# Reading a minibinder's interface with a DUF1934 protein

The starting design is a 63-residue minibinder with three helices and a long loop, which lies across the strands of its target, a DUF1934 domain-containing protein from Ligilactobacillus.

Target: MTSQNEIPVKIHVETVHRQDGQKEEYAEDFDGRLIEIGETVYLRYEEELPENEHATVTFKIAGDEEVQLTRKLEHQKLHLTFKPGKRIPSRYQTPYGNIPVATFAGRMETVLEDDPRAGKLEIDYRLYNGDSLLGDYKIRLQFTA

Starting design: NEEDKELLKRIWSILSRAPPYGRGLYPPFFKDDEHIKRFAKKNGYDPEEFLKDYLRFVELLSQ

Co-folded model of the target and the binder:
Amino acid sequence: MTSQNEIPVKIHVETVHRQDGQKEEYAEDFDGRLIEIGETVYLRYEEELPENEHATVTFKIAGDEEVQLTRKLEHQKLHLTFKPGKRIPSRYQTPYGNIPVATFAGRMETVLEDDPRAGKLEIDYRLYNGDSLLGDYKIRLQFTA
Amino acid sequence: NEEDKELLKRIWSILSRAPPYGRGLYPPFFKDDEHIKRFAKKNGYDPEEFLKDYLRFVELLSQ
């Protein structure tokens, strides 16, 4: 038996960004992969970007205590860590430098189901650069095998 | 200072309205100066002025 289980999944992602009275919403469906190693679940999918660029997005779900979001392109890498009620320093590597950011997740909920394998992830967080609030964000992710 | 805070807010707001790069979750960053200029031109900004503002914006974020 291999040490990991990997299956195809349908992933639906909705995001909301609020800043200075403005609200931006995004929703997209992806064909991705669910990878399970022990009790840790990884969701991975590809985003199509302008000028024929691609991003690989990975959500690492470690129970209901920690979620990590990694978004990787050829020239940049974002890594955000979410822990309920905690301010967590994160990394943003870009061609113009490494950008220090921090998350504060005021709410985080994960639900995982079996037979069929499915789940959802909800994160409400604030993003900071130093003492500057960059915005309020919501992530709503659902997947089904 | 106040000038820097206004620049940070303005550029962040502009970039946030371009979701294909950030999917509404995180700031889009460009691969090089020419990419920045193309974005500016397509969105009705002066390419050279926007490039200056963007580079200052990134400098402020990096501090």

On binder helix 1, W12 rests against target L127 and L134. The loop lays L25, Y26, P27 and F29 on largely hydrophobic side chains, while helices 2 and 3 gather around target Y96. Nobody measured binding here; every structure and outcome comes from a prediction model. Each variant is built on the best design so far, the incumbent, and compared with it.

## The binder's long loop

The first variant combines F to V at position 29 with D to I at position 32. Under these edits, predicted affinity moves downward. Binder F29 lay against target Y92, T94 and I99, and binder D32 made a backbone hydrogen bond to target Y96. The variant cannot be placed reliably, so its contacts are unknown. Losing the aromatic ring is a plausible cause, but neither edit is tested alone.

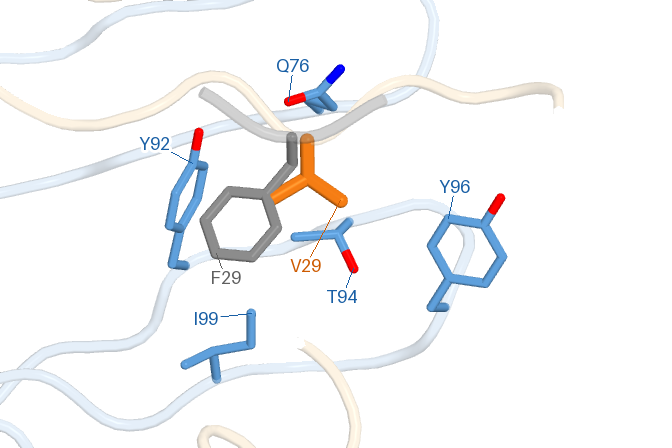
F to V at position 29, with the old side chain gray, the new one orange, and target Q76, Y92, T94, Y96 and I99 blue. These views use one predicted model apiece and draw its polar contacts as dashes; some don't hold up in repeat predictions, and the text doesn't count them.

If I had to sum up R to F at position 23 in a word, the prediction would be neutral. Arginine formed a salt bridge with target E28 and hydrogen bonds with target T15, Y26 and E48. Phenylalanine trades these for packing against target R71. The polar network may be worth less than it looks, since charged groups must shed water to pair up. The incumbent stays.

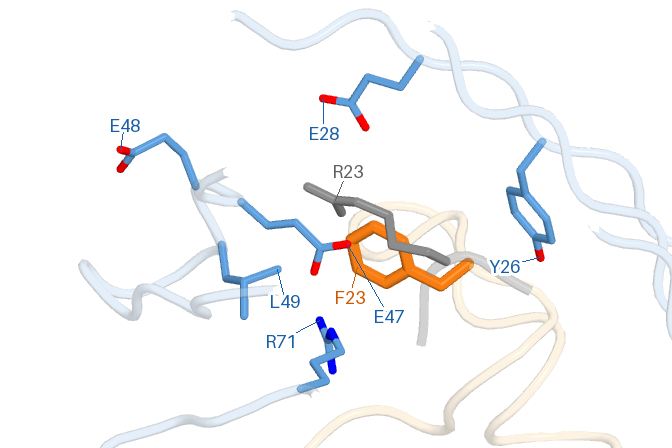
R to F at position 23, with target Y26, E28, E47 and R71.

With Y to G at position 21, the variant looks like neither a better nor a worse predicted binder than the incumbent. The ring's contact with target P50 disappears, while the backbone hydrogen bond to target R71 survives. The side chain apparently adds little, and the edit is set aside.

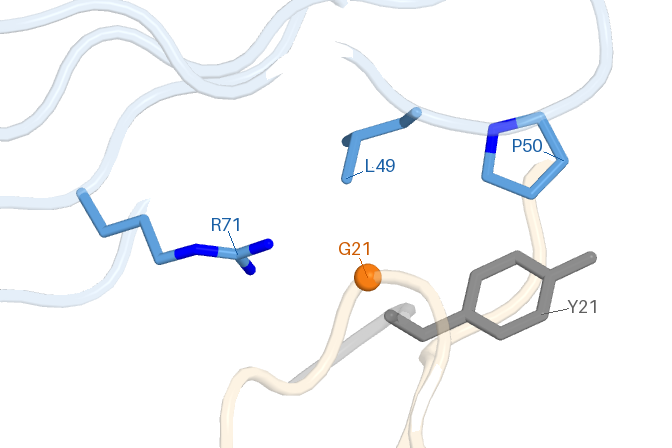
Y to G at position 21, with target L49, P50 and R71.

Under P to I at position 28, modelled affinity moves upward, and this variant becomes the incumbent. Proline only grazed target Y92, and isoleucine finds no consistent partner. Nearby, binder L25 gains contact with target Y137, and binder P27 loses its backbone hydrogen bond to target Y92. These contacts do not readily explain the gain; removing proline may let the loop settle differently.

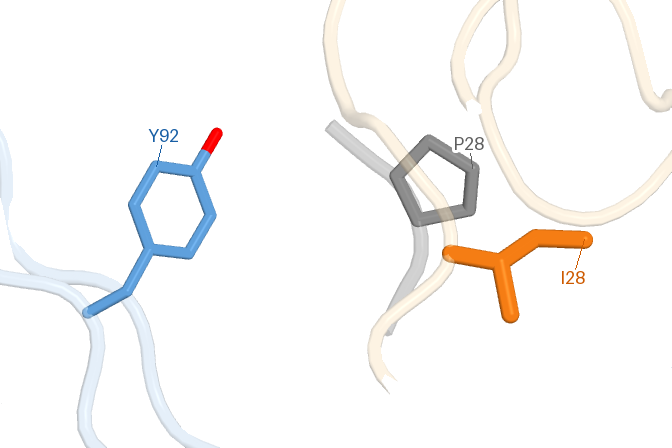
P to I at position 28, with target Y92.

In brief, the prediction for Y to P at position 26 is far better, and the edit is carried forward. Tyrosine leaned on target R71 and L78. Proline sits against target L78, L127 and Y137 and makes a backbone hydrogen bond to R71. Binder P27 also regains its bond to target Y92, and binder I28 reaches target L49. A compact, rigid ring probably suits this hydrophobic patch while positioning its neighbors.

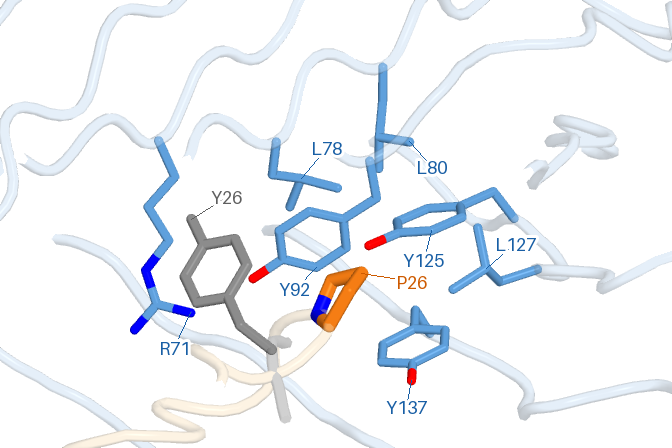
Y to P at position 26, with target R71, L78, L127 and Y137.

## Helix 1 and the loop's charged neighbors

The variant with W to A at position 12 looks like a worse binder than the incumbent in the model. Tryptophan covered target L127 and L134 and hydrogen-bonded to target Y137 and the L134 backbone. Alanine holds no lasting contact, presumably because a methyl group supplies neither the indole's broad surface nor its hydrogen bond donor.

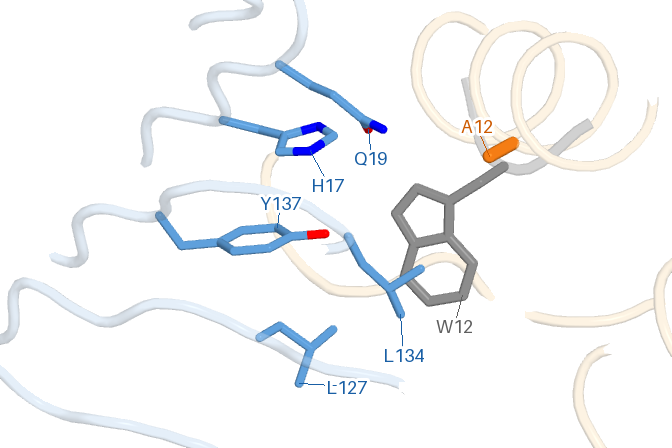
W to A at position 12, with target L127, L134 and Y137.

Under I to E at position 28, predicted affinity stays about level. Isoleucine now touches target L49, R71 and L73; glutamate gives up L49 but forms a salt bridge with R71. That pairing may offset the lost packing, along with contacts lost by binder Y21 and L25. Isoleucine stays.

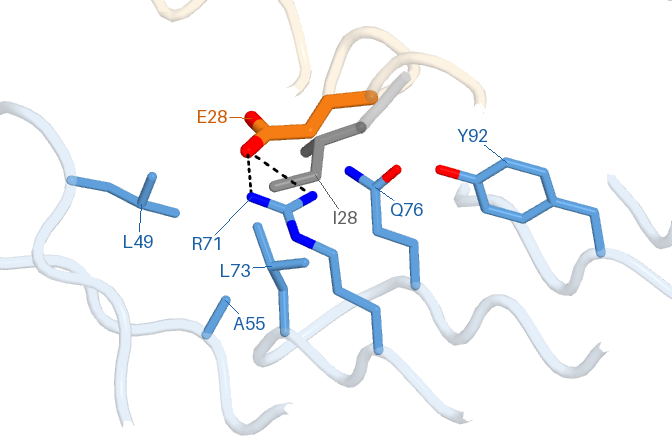
I to E at position 28, with target L49, R71 and L73.

The word for I to L at position 28, as computed, is neutral. Leucine keeps isoleucine's partners, adding target Q76 and a backbone hydrogen bond to target Y92, yet does not displace it. Since isoleucine, glutamate and leucine fare alike, the earlier gain here may owe more to removing proline than to any particular replacement.

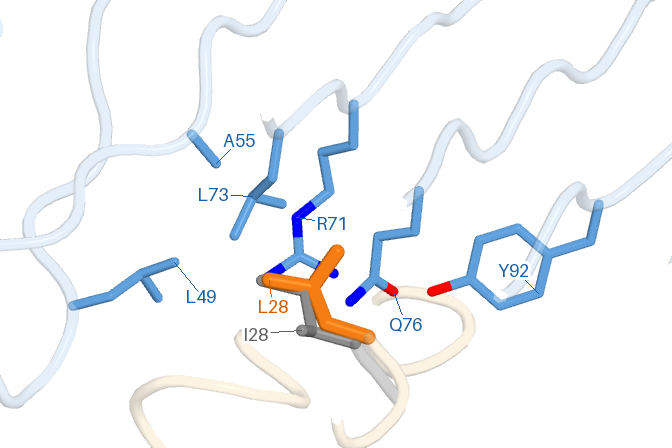
I to L at position 28, with target L49, R71, L73, Q76 and Y92.

With R to K at position 23, the modelled binder looks no better and no worse than the incumbent. Lysine retains the salt bridge to target E28 and the contacts with target T15 and Y26. It loses target E47 and E48, but also avoids arginine's closeness to the positive target R71. These effects may cancel, and arginine remains.

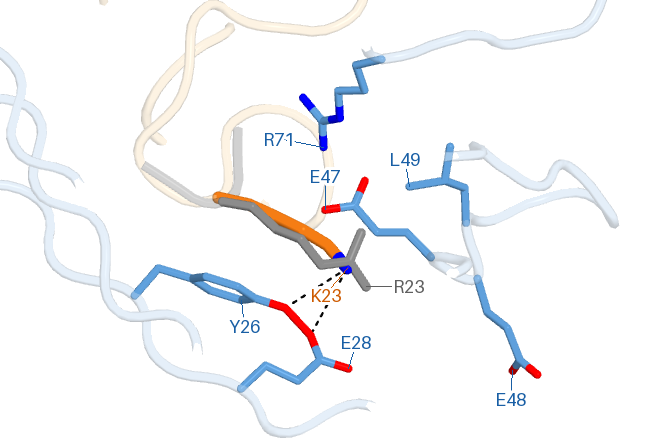
R to K at position 23, with target Y26, E28, E47 and R71.

Under W to L at position 12 together with R to Y at position 23, predicted affinity moves sharply downward. Leucine touches target L134 but loses target L127 and tryptophan's hydrogen bonds. Tyrosine still lies against target Y26 and E47, without arginine's salt bridges. The earlier single edits point toward position 12, although this pair cannot apportion the loss.

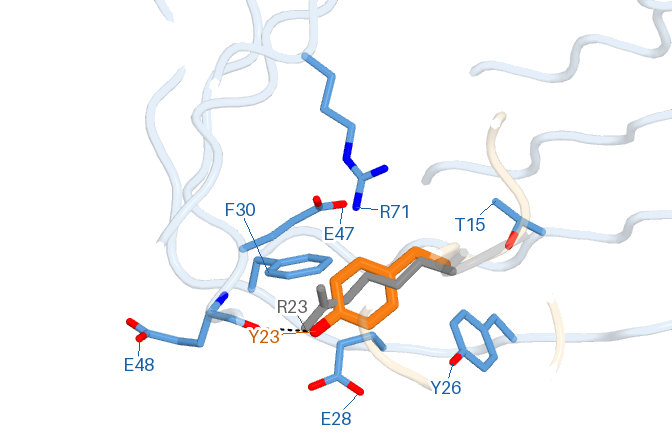
R to Y at position 23, with target T15, Y26, E28, E47 and E48.

## The tip of helix 3 and the loop's middle

Summed up in a word, the prediction for L to A at position 61 is worse. Leucine nestled against target I99 and N129. Alanine keeps I99 and the backbone hydrogen bond to N129, but no longer packs against the latter. It is probably too short to fill the site, and added packing elsewhere does not compensate.

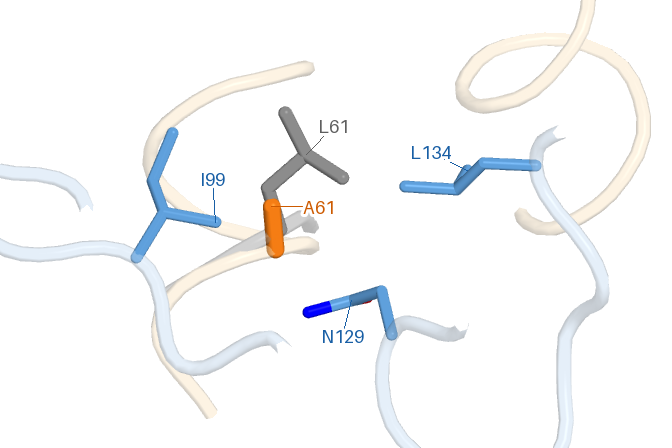
L to A at position 61, with target I99, N129 and L134.

The variant with L to Q at position 61 looks like a far worse predicted binder than the incumbent. Glutamine still touches target I99 but loses both the packing and the backbone hydrogen bond at target N129. Length alone seems insufficient: a polar amide is likely a poor match for a site beside isoleucine.

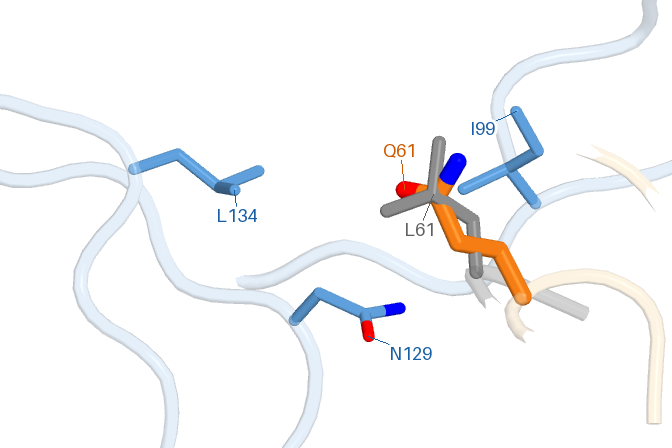
L to Q at position 61, with target I99, N129 and L134.

Under L to W at position 25, expected affinity is essentially unmoved. Tryptophan keeps leucine's contacts with target T15, R71 and I139, reaches target F59 and L69, and hydrogen-bonds to target E47. Meanwhile, binder Y21 lets go of target P50 and R71. The site appears to accept bulk at some cost to the neighboring loop, and leucine stays.

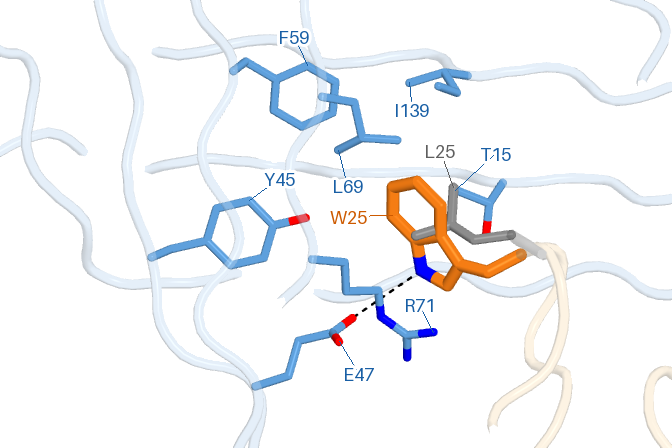
L to W at position 25, with target T15, E47, F59, L69 and I139.

For L to V at position 25 plus L to M at position 61, my one-word reading of the prediction is worse. Valine keeps target T15 and R71 but falls short of target I139. Methionine preserves leucine's contacts and adds target L134. Either valine's shorter reach or methionine's flexibility could be responsible.

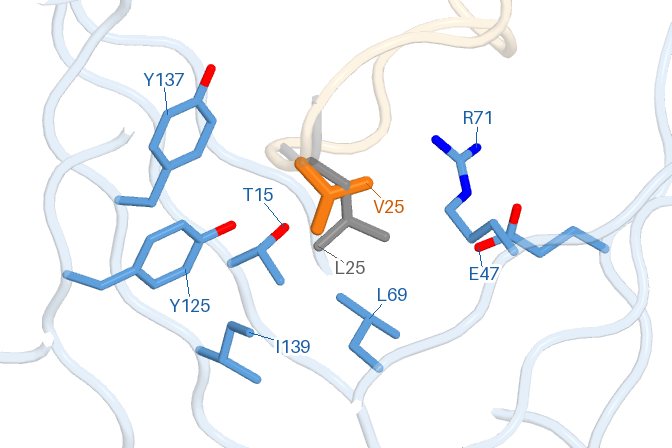
L to V at position 25, with target T15, R71 and I139.

## Around target Y137 and P50

The variant with S to Q at position 16 and P to L at position 26 looks like a worse binder than the incumbent, as modelled. Serine only brushed target H17, whereas glutamine packs against it and hydrogen-bonds to target Y137. Leucine keeps proline's partners and adds target L80. However, binder W12 loses its hydrogen bond to the target L134 backbone, and binder Y21 loses its contacts. The larger residues may shift the fit, though their effects cannot be separated.

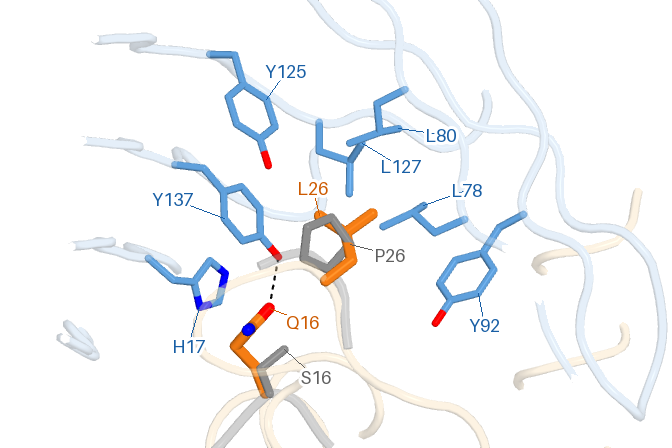
P to L at position 26 and S to Q at position 16, with target H17, L78, L80, L127 and Y137.

Under P to G at position 20 and F to L at position 30, predicted affinity moves upward, and both edits are kept. Proline rested on target L49 and P50, which glycine only skims. Position 30 hardly meets target P95 and Y96 before or after. Binder R23 gains target L49 and binder H35 gains target E51, while binder Y21 and L25 lose contacts with target R71. The loop may have resettled, but the contacts offer no clear explanation, and neither edit can take sole credit.

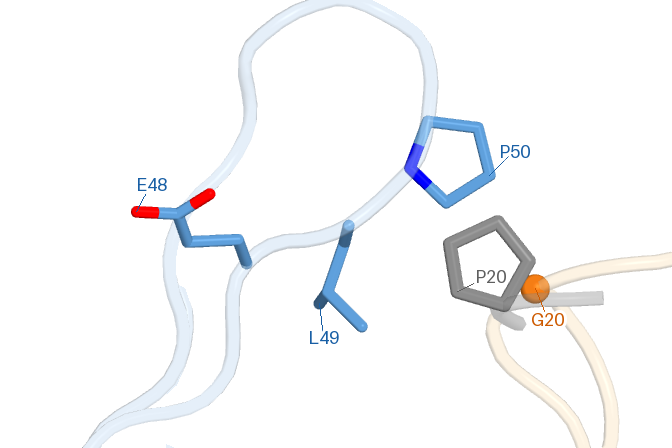
P to G at position 20, with target E48, L49 and P50.

## The whole interface

The best design overall carries G20, P26, I28 and L30. It is predicted to bind far better than the start, and its interface is modelled with confidence.

Final design: NEEDKELLKRIWSILSRAPGYGRGLPPIFLKDDEHIKRFAKKNGYDPEEFLKDYLRFVELLSQ

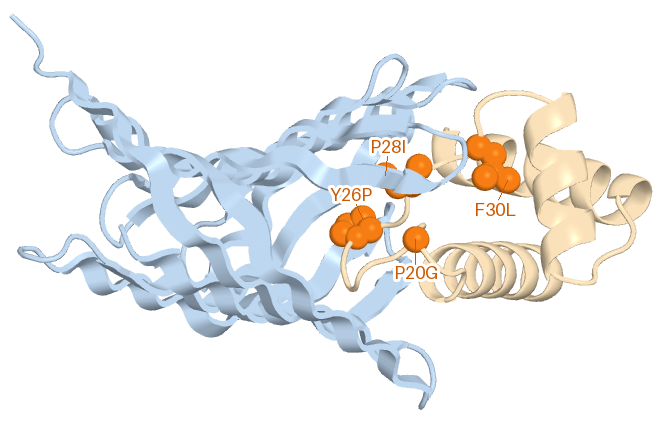
The final complex, with the target pale blue, the binder pale orange, and side chains that differ from the start as orange spheres.

The predictions favor tryptophan at binder position 12 for packing and hydrogen bonding, proline at 26 against target L78, L127 and Y137, and leucine at 61 beside target I99 and N129. Phenylalanine at 29 and at least leucine's reach at 25 also seem preferable, though that evidence comes from paired edits. Helices 2 and 3 still enclose target Y96, a cluster these variants leave largely untested.

Binder positions 21 and 23 tolerate the single edits tried, and 28 accepts aliphatic or acidic side chains. Glycine at 20 and leucine at 30 are favored as a pair. The predictions argue against shrinking W12, placing a small or polar residue at 61, or keeping proline at 28, and they give no reason to add bulk merely to make more contacts.